Designing a nanobody against a rhodanese domain-containing protein

The target is a rhodanese domain-containing protein from Bacteria candidate phyla: MKPKDLKSKITNKEEFILLDVREREEFEPENTIPGAQNMPMGKVFLEAAKGNLPKDKKIITICKKGGRCEIVARELEKKGYDIEHLEGGIDAWKEEAS

The starting nanobody, numbered sequentially along its chain: QVQLQESGGGLVQAGDSLRLSCTTSGSSFSDYTMGWFRQAPGEEREFGASIYRSGSTDYADSVKGRFTISRDNAKNTVYLQMNSLKAEDTAVYYCAASRGMIIRILGLYDYWGQGTQVTVSS

Here is the predicted structure of the unmutated complex.
């Protein structure tokens, strides 16, 4: 998903999960996207295995540059999740004018 | 910020019904996912029920069919209607709020009430 598409979903108040997969120490309200919940990549896989992540809601993963969130999205898509990552991560999001 | 206050707890008999309320102070109640968690003595706090901004709901298997979560955005209040109460429902019930959409994970709720005791005598 490109930053422009994510901005449209937020502006339209669409219902989706926004998942910041960075480590807890990297996560601050000022350096993420509004509405994001923090869950480090390893924790995401653990909670998915426990059945604690919904398969009936769209999940968009974010991280700083798009690498970690792409890995998470790719692995969970194989397991039937409706999931994709933010291309270029939070850095690309910040370049998109609001 | 959001302040949460539970009410409606008490001592009841098995088979009785009880309605909990959680009133929020602060802005943007309609933007929150709301949840009820519970903690029995000596146990970890566990998911009970939640309601999304859209009004969609989810329930733990142990309460499904007996508990109903609802919300009134005009009153900034979320409710938990508890029917057919059992001794094992005895717990402190906590209201919680999150701006996110992952609802079963305790650590992802940003705001918590102080809790209200529910005691069910057999």
């Amino acid at each position: 998903m490109k930053p422009k598409d994510l901005k449209s979903k937020i502006t339209n108040k669409e219902e989706f999960i926004l998942l910041d997969v960075r480590e807890r120490e990297e996560f601050e309200p000022e350096n993420t996207i509004p509405g994001a919940q923090n869950m480090p990549m390893g924790k995401v896989f653990l909670e998915a295995a426990k059945g604690n992540l919904p398969k009936d809601k769209k999940i968009i993963t974010i991280c700083k540059k798009g690498g970690r969130c792409e890995i998470v999205a790719r692995e969970l898509e194989k397991k039937g999740y409706d999931i994709e990552h933010l291309e270029g991560g939070i850095d690309a999001w910040k370049e998109e004018a609001s | 910020q959001v302040q949460l206050q539970e009410s409606g707890g008490g001592l009841v008999q098995a088979g009785d019904s009880l309605r909990l309320s959680c009133t929020t102070s602060g802005s943007s109640f309609s933007d929150y996912t709301m949840g009820w968690f519970r903690q029995a003595p000596g146990e970890e706090r566990e998911f009970g029920a939640s309601i999304y901004r859209s009004g969609s709901t989810d329930y733990a298997d142990s309460v499904k069919g007996r508990f109903t979560i609802s919300r009134d955005n005009a009153k900034n209040t979320v409710y938990l209607q508890m029917n057919s109460l059992k001794a094992e429902d005895t717990a402190v019930y906590y209201c919680a709020a999150s701006r996110g959409m992952i609802i079963r994970i305790l650590g992802l709720y940003d705001y918590w009430g102080q809790g209200t005791q529910v005691t069910v005598s057999s």

Every structure and binding outcome here is a computed prediction, and none has been measured.

What happens when the nanobody takes arginine in place of Tyr52 in CDR2, with tyrosine in place of Ser98 and leucine in place of Ile105 in CDR3? Predicted affinity falls, and no reliable complex emerges. Originally, Tyr52 rests against the target's Lys57, Ser98 hydrogen-bonds to its Gln37, and Ile105 lies against its Glu47 and Asn52. Any of the replacements could be responsible, and the starting design stays.

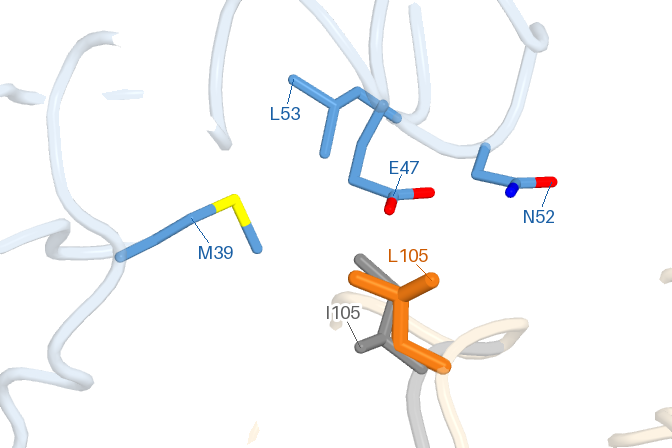
Leucine in place of Ile105 near the target's Met39, Glu47 and Asn52, with the old side chain gray, the new one orange and target residues blue. The close-ups each come from a single predicted structure, whose polar contacts are dashed; the discussion ignores those that don't recur across predictions.

How about arginine in place of Ile102 and isoleucine in place of Leu108, both in CDR3? The pair is expected to hurt, and leaves the pose uncertain. Ile102 nestles against the target's Ile17, Gln37 and Leu53, while Leu108 touches that same glutamine. Burying a charge beside greasy side chains is probably costly, though the change at 108 may contribute.

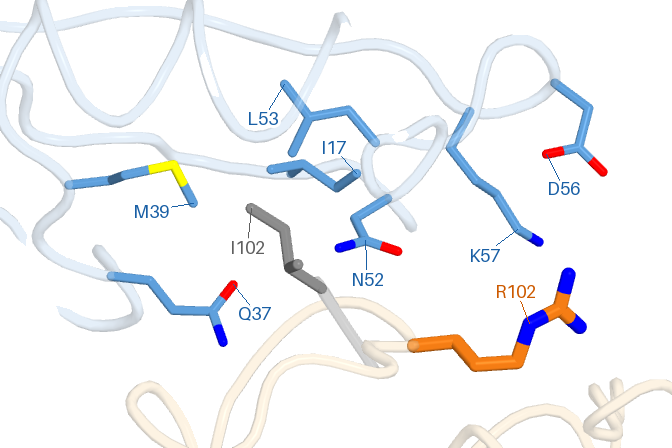
Arginine in place of Ile102, overlaid on the earlier pose near the target's Ile17, Gln37 and Leu53.

And arginine in place of Tyr52, valine in place of Ile105 and glutamine in place of Leu108? The modelled interaction gets stronger, making this the best design so far. Gln108 hydrogen-bonds to the target's Gln37 and the backbone of its Asn38, which leucine's side chain cannot do. Val105 trades the target's Asn52 for Met39, which Ile102 and Gln108 also touch. Arg52 still leans on the target's Lys57, despite their like charges. The new contacts seem to outweigh the lost hydrogen bonds from Ser98 and the Ile102 backbone to Gln37, but no single replacement can claim the credit.

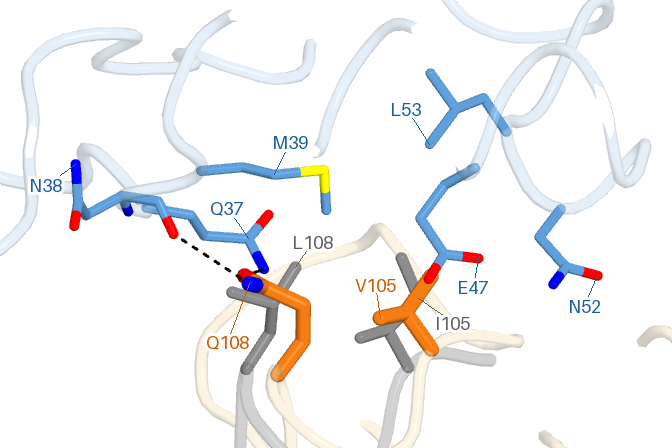
Valine in place of Ile105 and glutamine in place of Leu108, with the target's Gln37, Asn38, Met39 and Glu47.

What follows from asparagine in place of Ser54 and threonine in place of Ser56 in CDR2, plus leucine in place of Ile102? Predicted affinity falls sharply, without a dependable pose. The serines make little or no contact, whereas Ile102 now fits among the target's Ile17, Leu19, Met39 and Leu53. Leucine's different branching may suit that patch poorly, although the CDR2 replacements cannot be cleared.

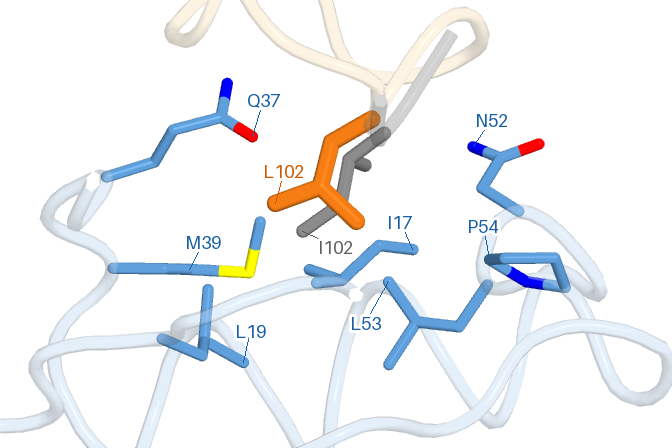
Leucine in place of Ile102, near the target's Ile17, Leu19, Met39 and Leu53.

What does aspartate in place of Gly107 do in CDR3? It is expected to help, and joins the best design so far. Glycine has no lasting contact here, while aspartate forms a salt bridge with Lys43 on a target helix. Since nothing else is replaced, this charge pairing is the likely reason.

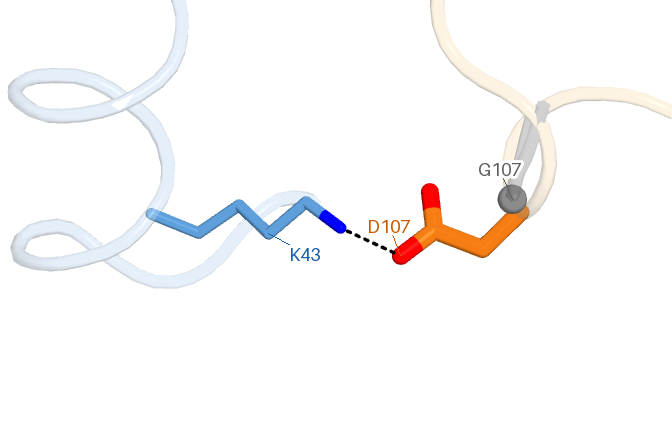
Aspartate in place of Gly107, with the target's Lys43.

What about histidine in place of Val105? The predicted effect is strongly negative, and the nanobody has no trustworthy placement. Valine sits against the target's Met39 and Glu47, where a larger, more polar ring may not fit.

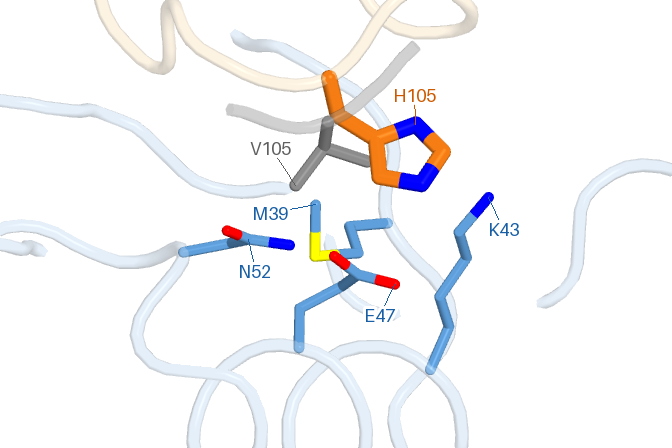
Histidine in place of Val105, near the target's Met39, Lys43 and Glu47.

Does asparagine in place of Ser98 matter? Predicted affinity is about unchanged, so serine stays. Both small polar side chains only graze the target's Gln37. The nanobody's Arg52 loses its packing against the target's Lys57, with little apparent consequence.

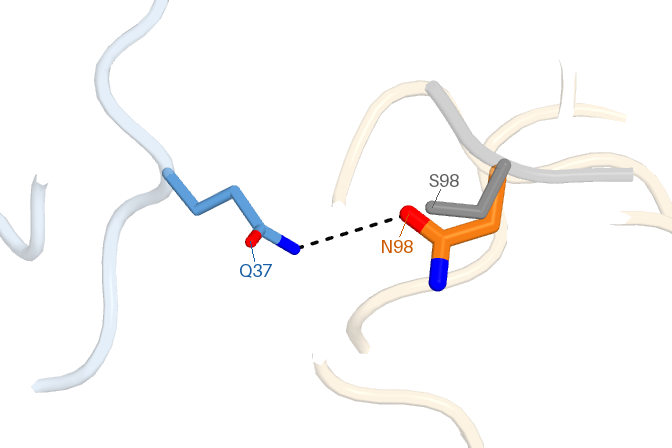
Asparagine in place of Ser98, beside the target's Gln37.

Where do leucine in place of Arg52, aspartate in place of Ser98 and glycine in place of Asp107 lead? This design comes out behind in the prediction. Asp98 gains a hydrogen bond to the target's Gln37, but Leu52 loses touch with its Lys57, and Gly107 gives up the bridge to its Lys43. That loss fits the earlier gain from aspartate alone, though it may not be the whole explanation.

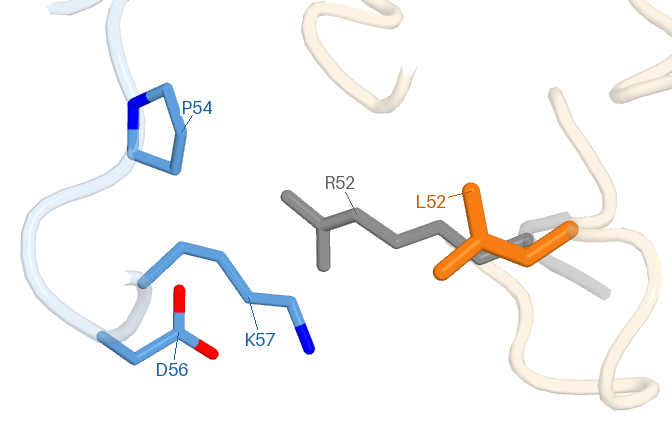
Leucine in place of Arg52, near the target's Pro54, Asp56 and Lys57.

What would lysine in place of Gly100 do in CDR3? The modelled interaction gets much weaker, with no convincing pose. Glycine merely brushes the target's Gln37, so contacts explain little. Perhaps there is no room for a long side chain, or the loop needs glycine's backbone freedom.

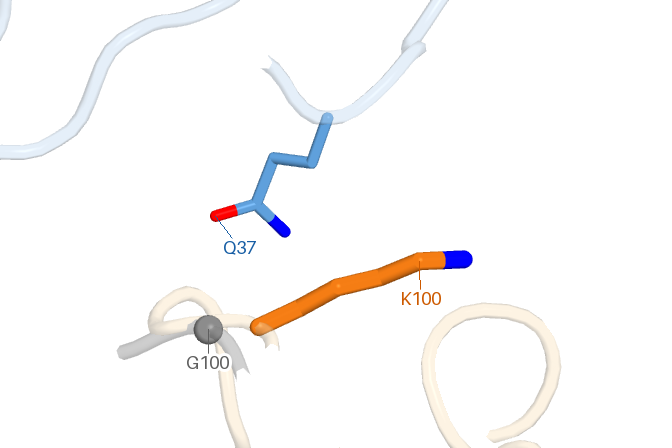
Lysine in place of Gly100, near the target's Gln37.

How does the nanobody fare with lysine in place of Arg53 in CDR2 and leucine in place of Asp107? It comes out far behind in the prediction, and its position is unresolved. Arg53 has no steady target partner, but Asp107 pairs with the target's Lys43. Leucine removes that attraction and puts a greasy group near a charge, a plausible cause that cannot be separated from the change at 53.

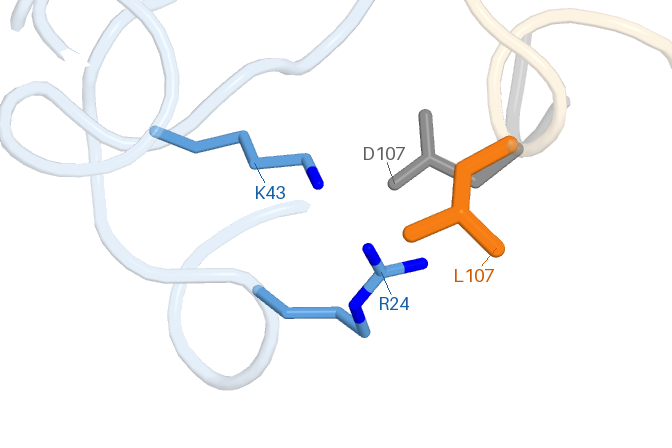
Leucine in place of Asp107, near the target's Arg24 and Lys43.

What of leucine in place of Ile103 and asparagine in place of Asp110, both in CDR3? Predicted affinity rises, and both enter the best design so far. Neither position holds a contact with the target, before or after. The nanobody's Ile102 shifts toward the target's Pro54 and away from its Leu19, Met39 and Leu53. The loop may settle differently, but these contacts do not account for the gain.

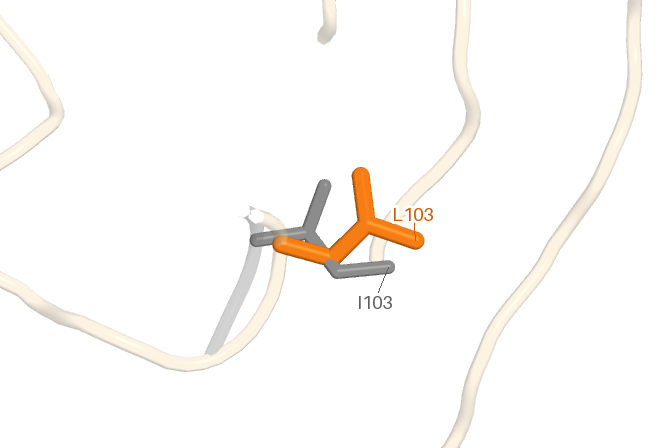
Leucine in place of Ile103, with no target residue close enough to draw.

What comes of glutamine in place of Arg52, phenylalanine in place of Met101 in CDR3 and tyrosine in place of Gln108? The combination is expected to hurt badly. Arg52 by now has a salt bridge with the target's Asp56, which neutral glutamine loses. Met101 lies across the target's Glu15, Phe16 and Ile17, and the stiffer phenylalanine exchanges Phe16 for Lys57. Tyr108 keeps the hydrogen bond to the target's Asn38 backbone but loses the one to Gln37. Ile102 also slips off the target's Pro54, so the damage may be shared.

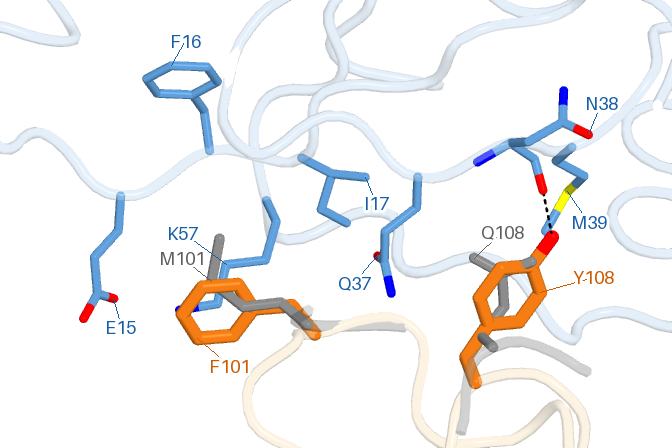
Phenylalanine in place of Met101 and tyrosine in place of Gln108, with the target's Glu15, Phe16, Ile17, Gln37 and Asn38.

And lysine in place of Met101, on its own? Predicted affinity falls steeply. Lysine still touches the target's Ile17 and makes hydrogen bonds to its Phe16 backbone and Gln37, but no longer packs against Glu15 or Phe16. Ile102 trades the target's Pro54 for Met39 and Leu53, while Arg52 loses its hold on the target's Asp56 and Lys57. Added hydrogen bonds apparently cannot make up for methionine's nonpolar fit and the disturbance elsewhere.

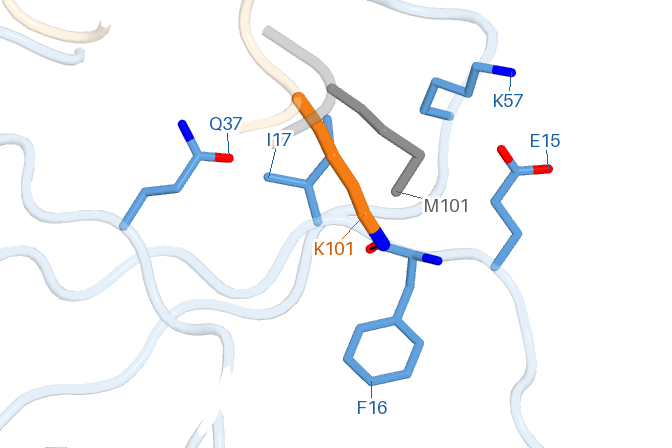
Lysine in place of Met101, with the target's Glu15, Phe16, Ile17 and Gln37.

What is the effect of lysine in place of Arg104 in CDR3? The modelled interaction gets weaker. Both residues are positive and both rest on the target's Asn52, so the contacts leave this unexplained. Arginine's broad, flat tip may simply cover that loop better.

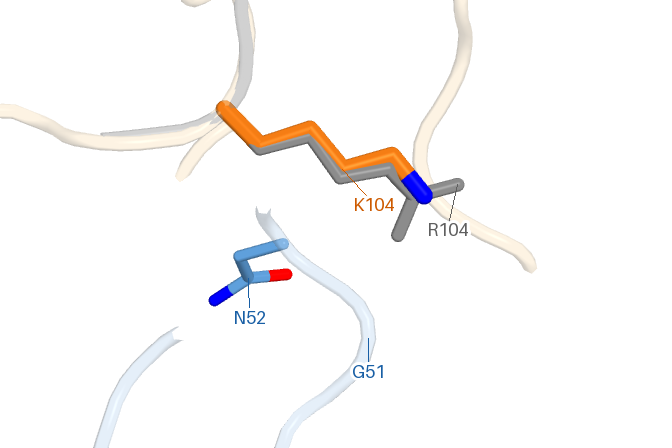
Lysine in place of Arg104, beside the target's Gly51 and Asn52.

What happens with isoleucine in place of both Arg104 and Val105? The predicted effect is heavily negative, and no clear binding mode remains. Arg104 had covered the target's Asn52, and Val105 its Met39 and Glu47. The starting design accommodates isoleucine at 105, so suspicion leans toward losing arginine, though the surroundings have since changed.

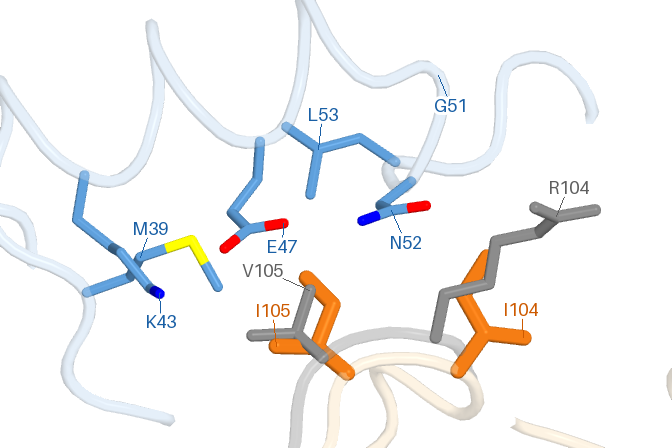
Isoleucine in place of Arg104 and Val105, near the target's Met39, Glu47 and Asn52.

How does alanine in place of Val105 compare? It comes out far behind in the prediction, lacking a credible pose. Alanine probably leaves a gap against the target's Met39 and Glu47. Taken with histidine, this suggests that the site needs a nonpolar side chain of fairly particular size.

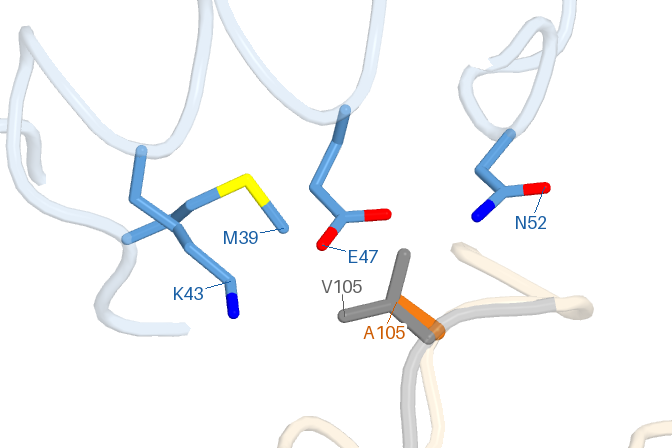
Alanine in place of Val105, near the target's Met39 and Glu47.

What does serine in place of Thr33 do in CDR1? The predicted effect is positive, and this becomes the best design so far. Neither residue has steady contact with the target, yet Ile102 regains the target's Leu19, Met39 and Leu53 while keeping Ile17 and Pro54. Removing a methyl group may indirectly let CDR3 seat more fully.

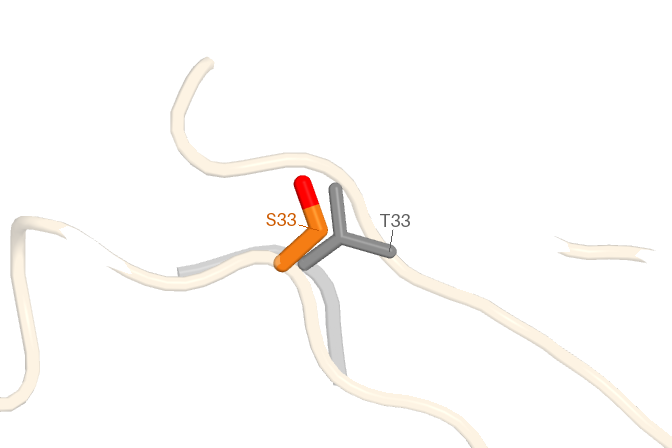
Serine in place of Thr33, with no target residue near enough to show.

What about tyrosine in place of Arg52 and leucine in place of Gln108, the starting residues? Predicted affinity falls. Tyrosine keeps contact with the target's Lys57 but forfeits the bridge to Asp56. Leucine still touches the target's Met39 but cannot hydrogen-bond to Gln37 or Asn38. Asp107 also loses a salt bridge it has acquired with the target's Arg24. These polar links appear valuable together, though their separate worth is unknown.

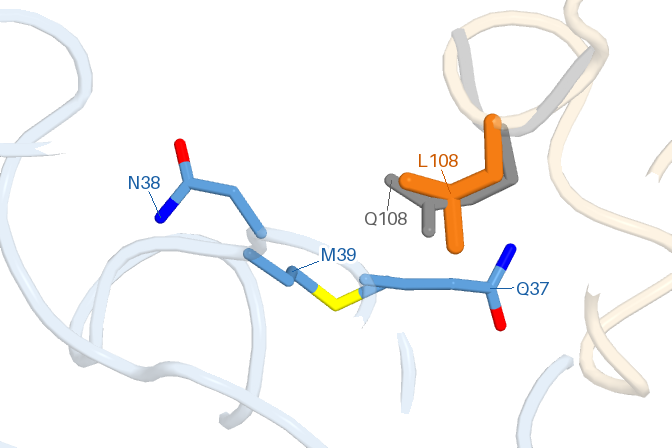
Leucine in place of Gln108, with the target's Gln37, Asn38 and Met39.

And tyrosine in place of Ser98, alanine in place of Ile102 and tyrosine in place of Arg104? The modelled interaction gets far weaker, and the pose is undetermined. Alanine would leave much of the hydrophobic patch under Ile102 bare. The tyrosines add rings where Ser98 skims the target's Gln37 and Arg104 meets its Asn52, so they may contribute too.

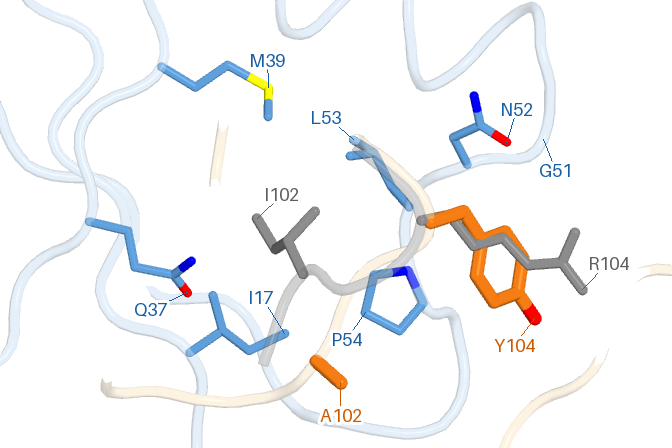
Alanine in place of Ile102 and tyrosine in place of Arg104, overlaid on the earlier pose near the target's Ile17, Asn52, Leu53 and Pro54.

The best design overall carries Ser33, Arg52, Leu103, Val105, Asp107, Gln108 and Asn110. It comes out far ahead of the start in the prediction, with a confidently modelled interface.

Its sequence is: QVQLQESGGGLVQAGDSLRLSCTTSGSSFSDYSMGWFRQAPGEEREFGASIRRSGSTDYADSVKGRFTISRDNAKNTVYLQMNSLKAEDTAVYYCAASRGMILRVLDQYNYWGQGTQVTVSS

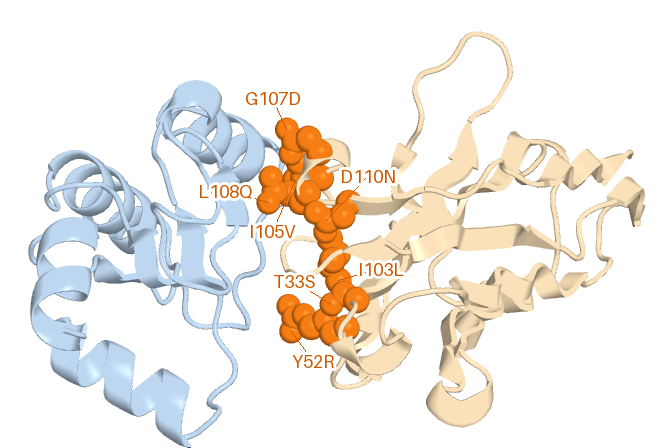
The whole final complex, with the target pale blue, the nanobody pale orange and side chains that differ from the start as orange spheres.

What, then, does this target want? The predictions favor a nonpolar center supplied by CDR3: flexible methionine at 101 against the target's Glu15, Phe16 and Ile17, isoleucine at 102 among its Ile17, Leu19, Met39, Leu53 and Pro54, and compact valine at 105 against its Met39 and Glu47. Around that center, they favor aspartate at 107 for the target's Arg24 and Lys43, glutamine at 108 for its Gln37 and Asn38 backbone, arginine at 104 on its Asn52, and arginine at 52 for its Asp56. Away from the contacts, they favor serine at 33 and the pairing of Leu103 with Asn110.

The predictions argue against lysine at 100, 101 or 104, histidine or alanine at 105, and giving up the negative charge at 107. Every design that replaces Ile102 also falls behind in the prediction, though always alongside other replacements.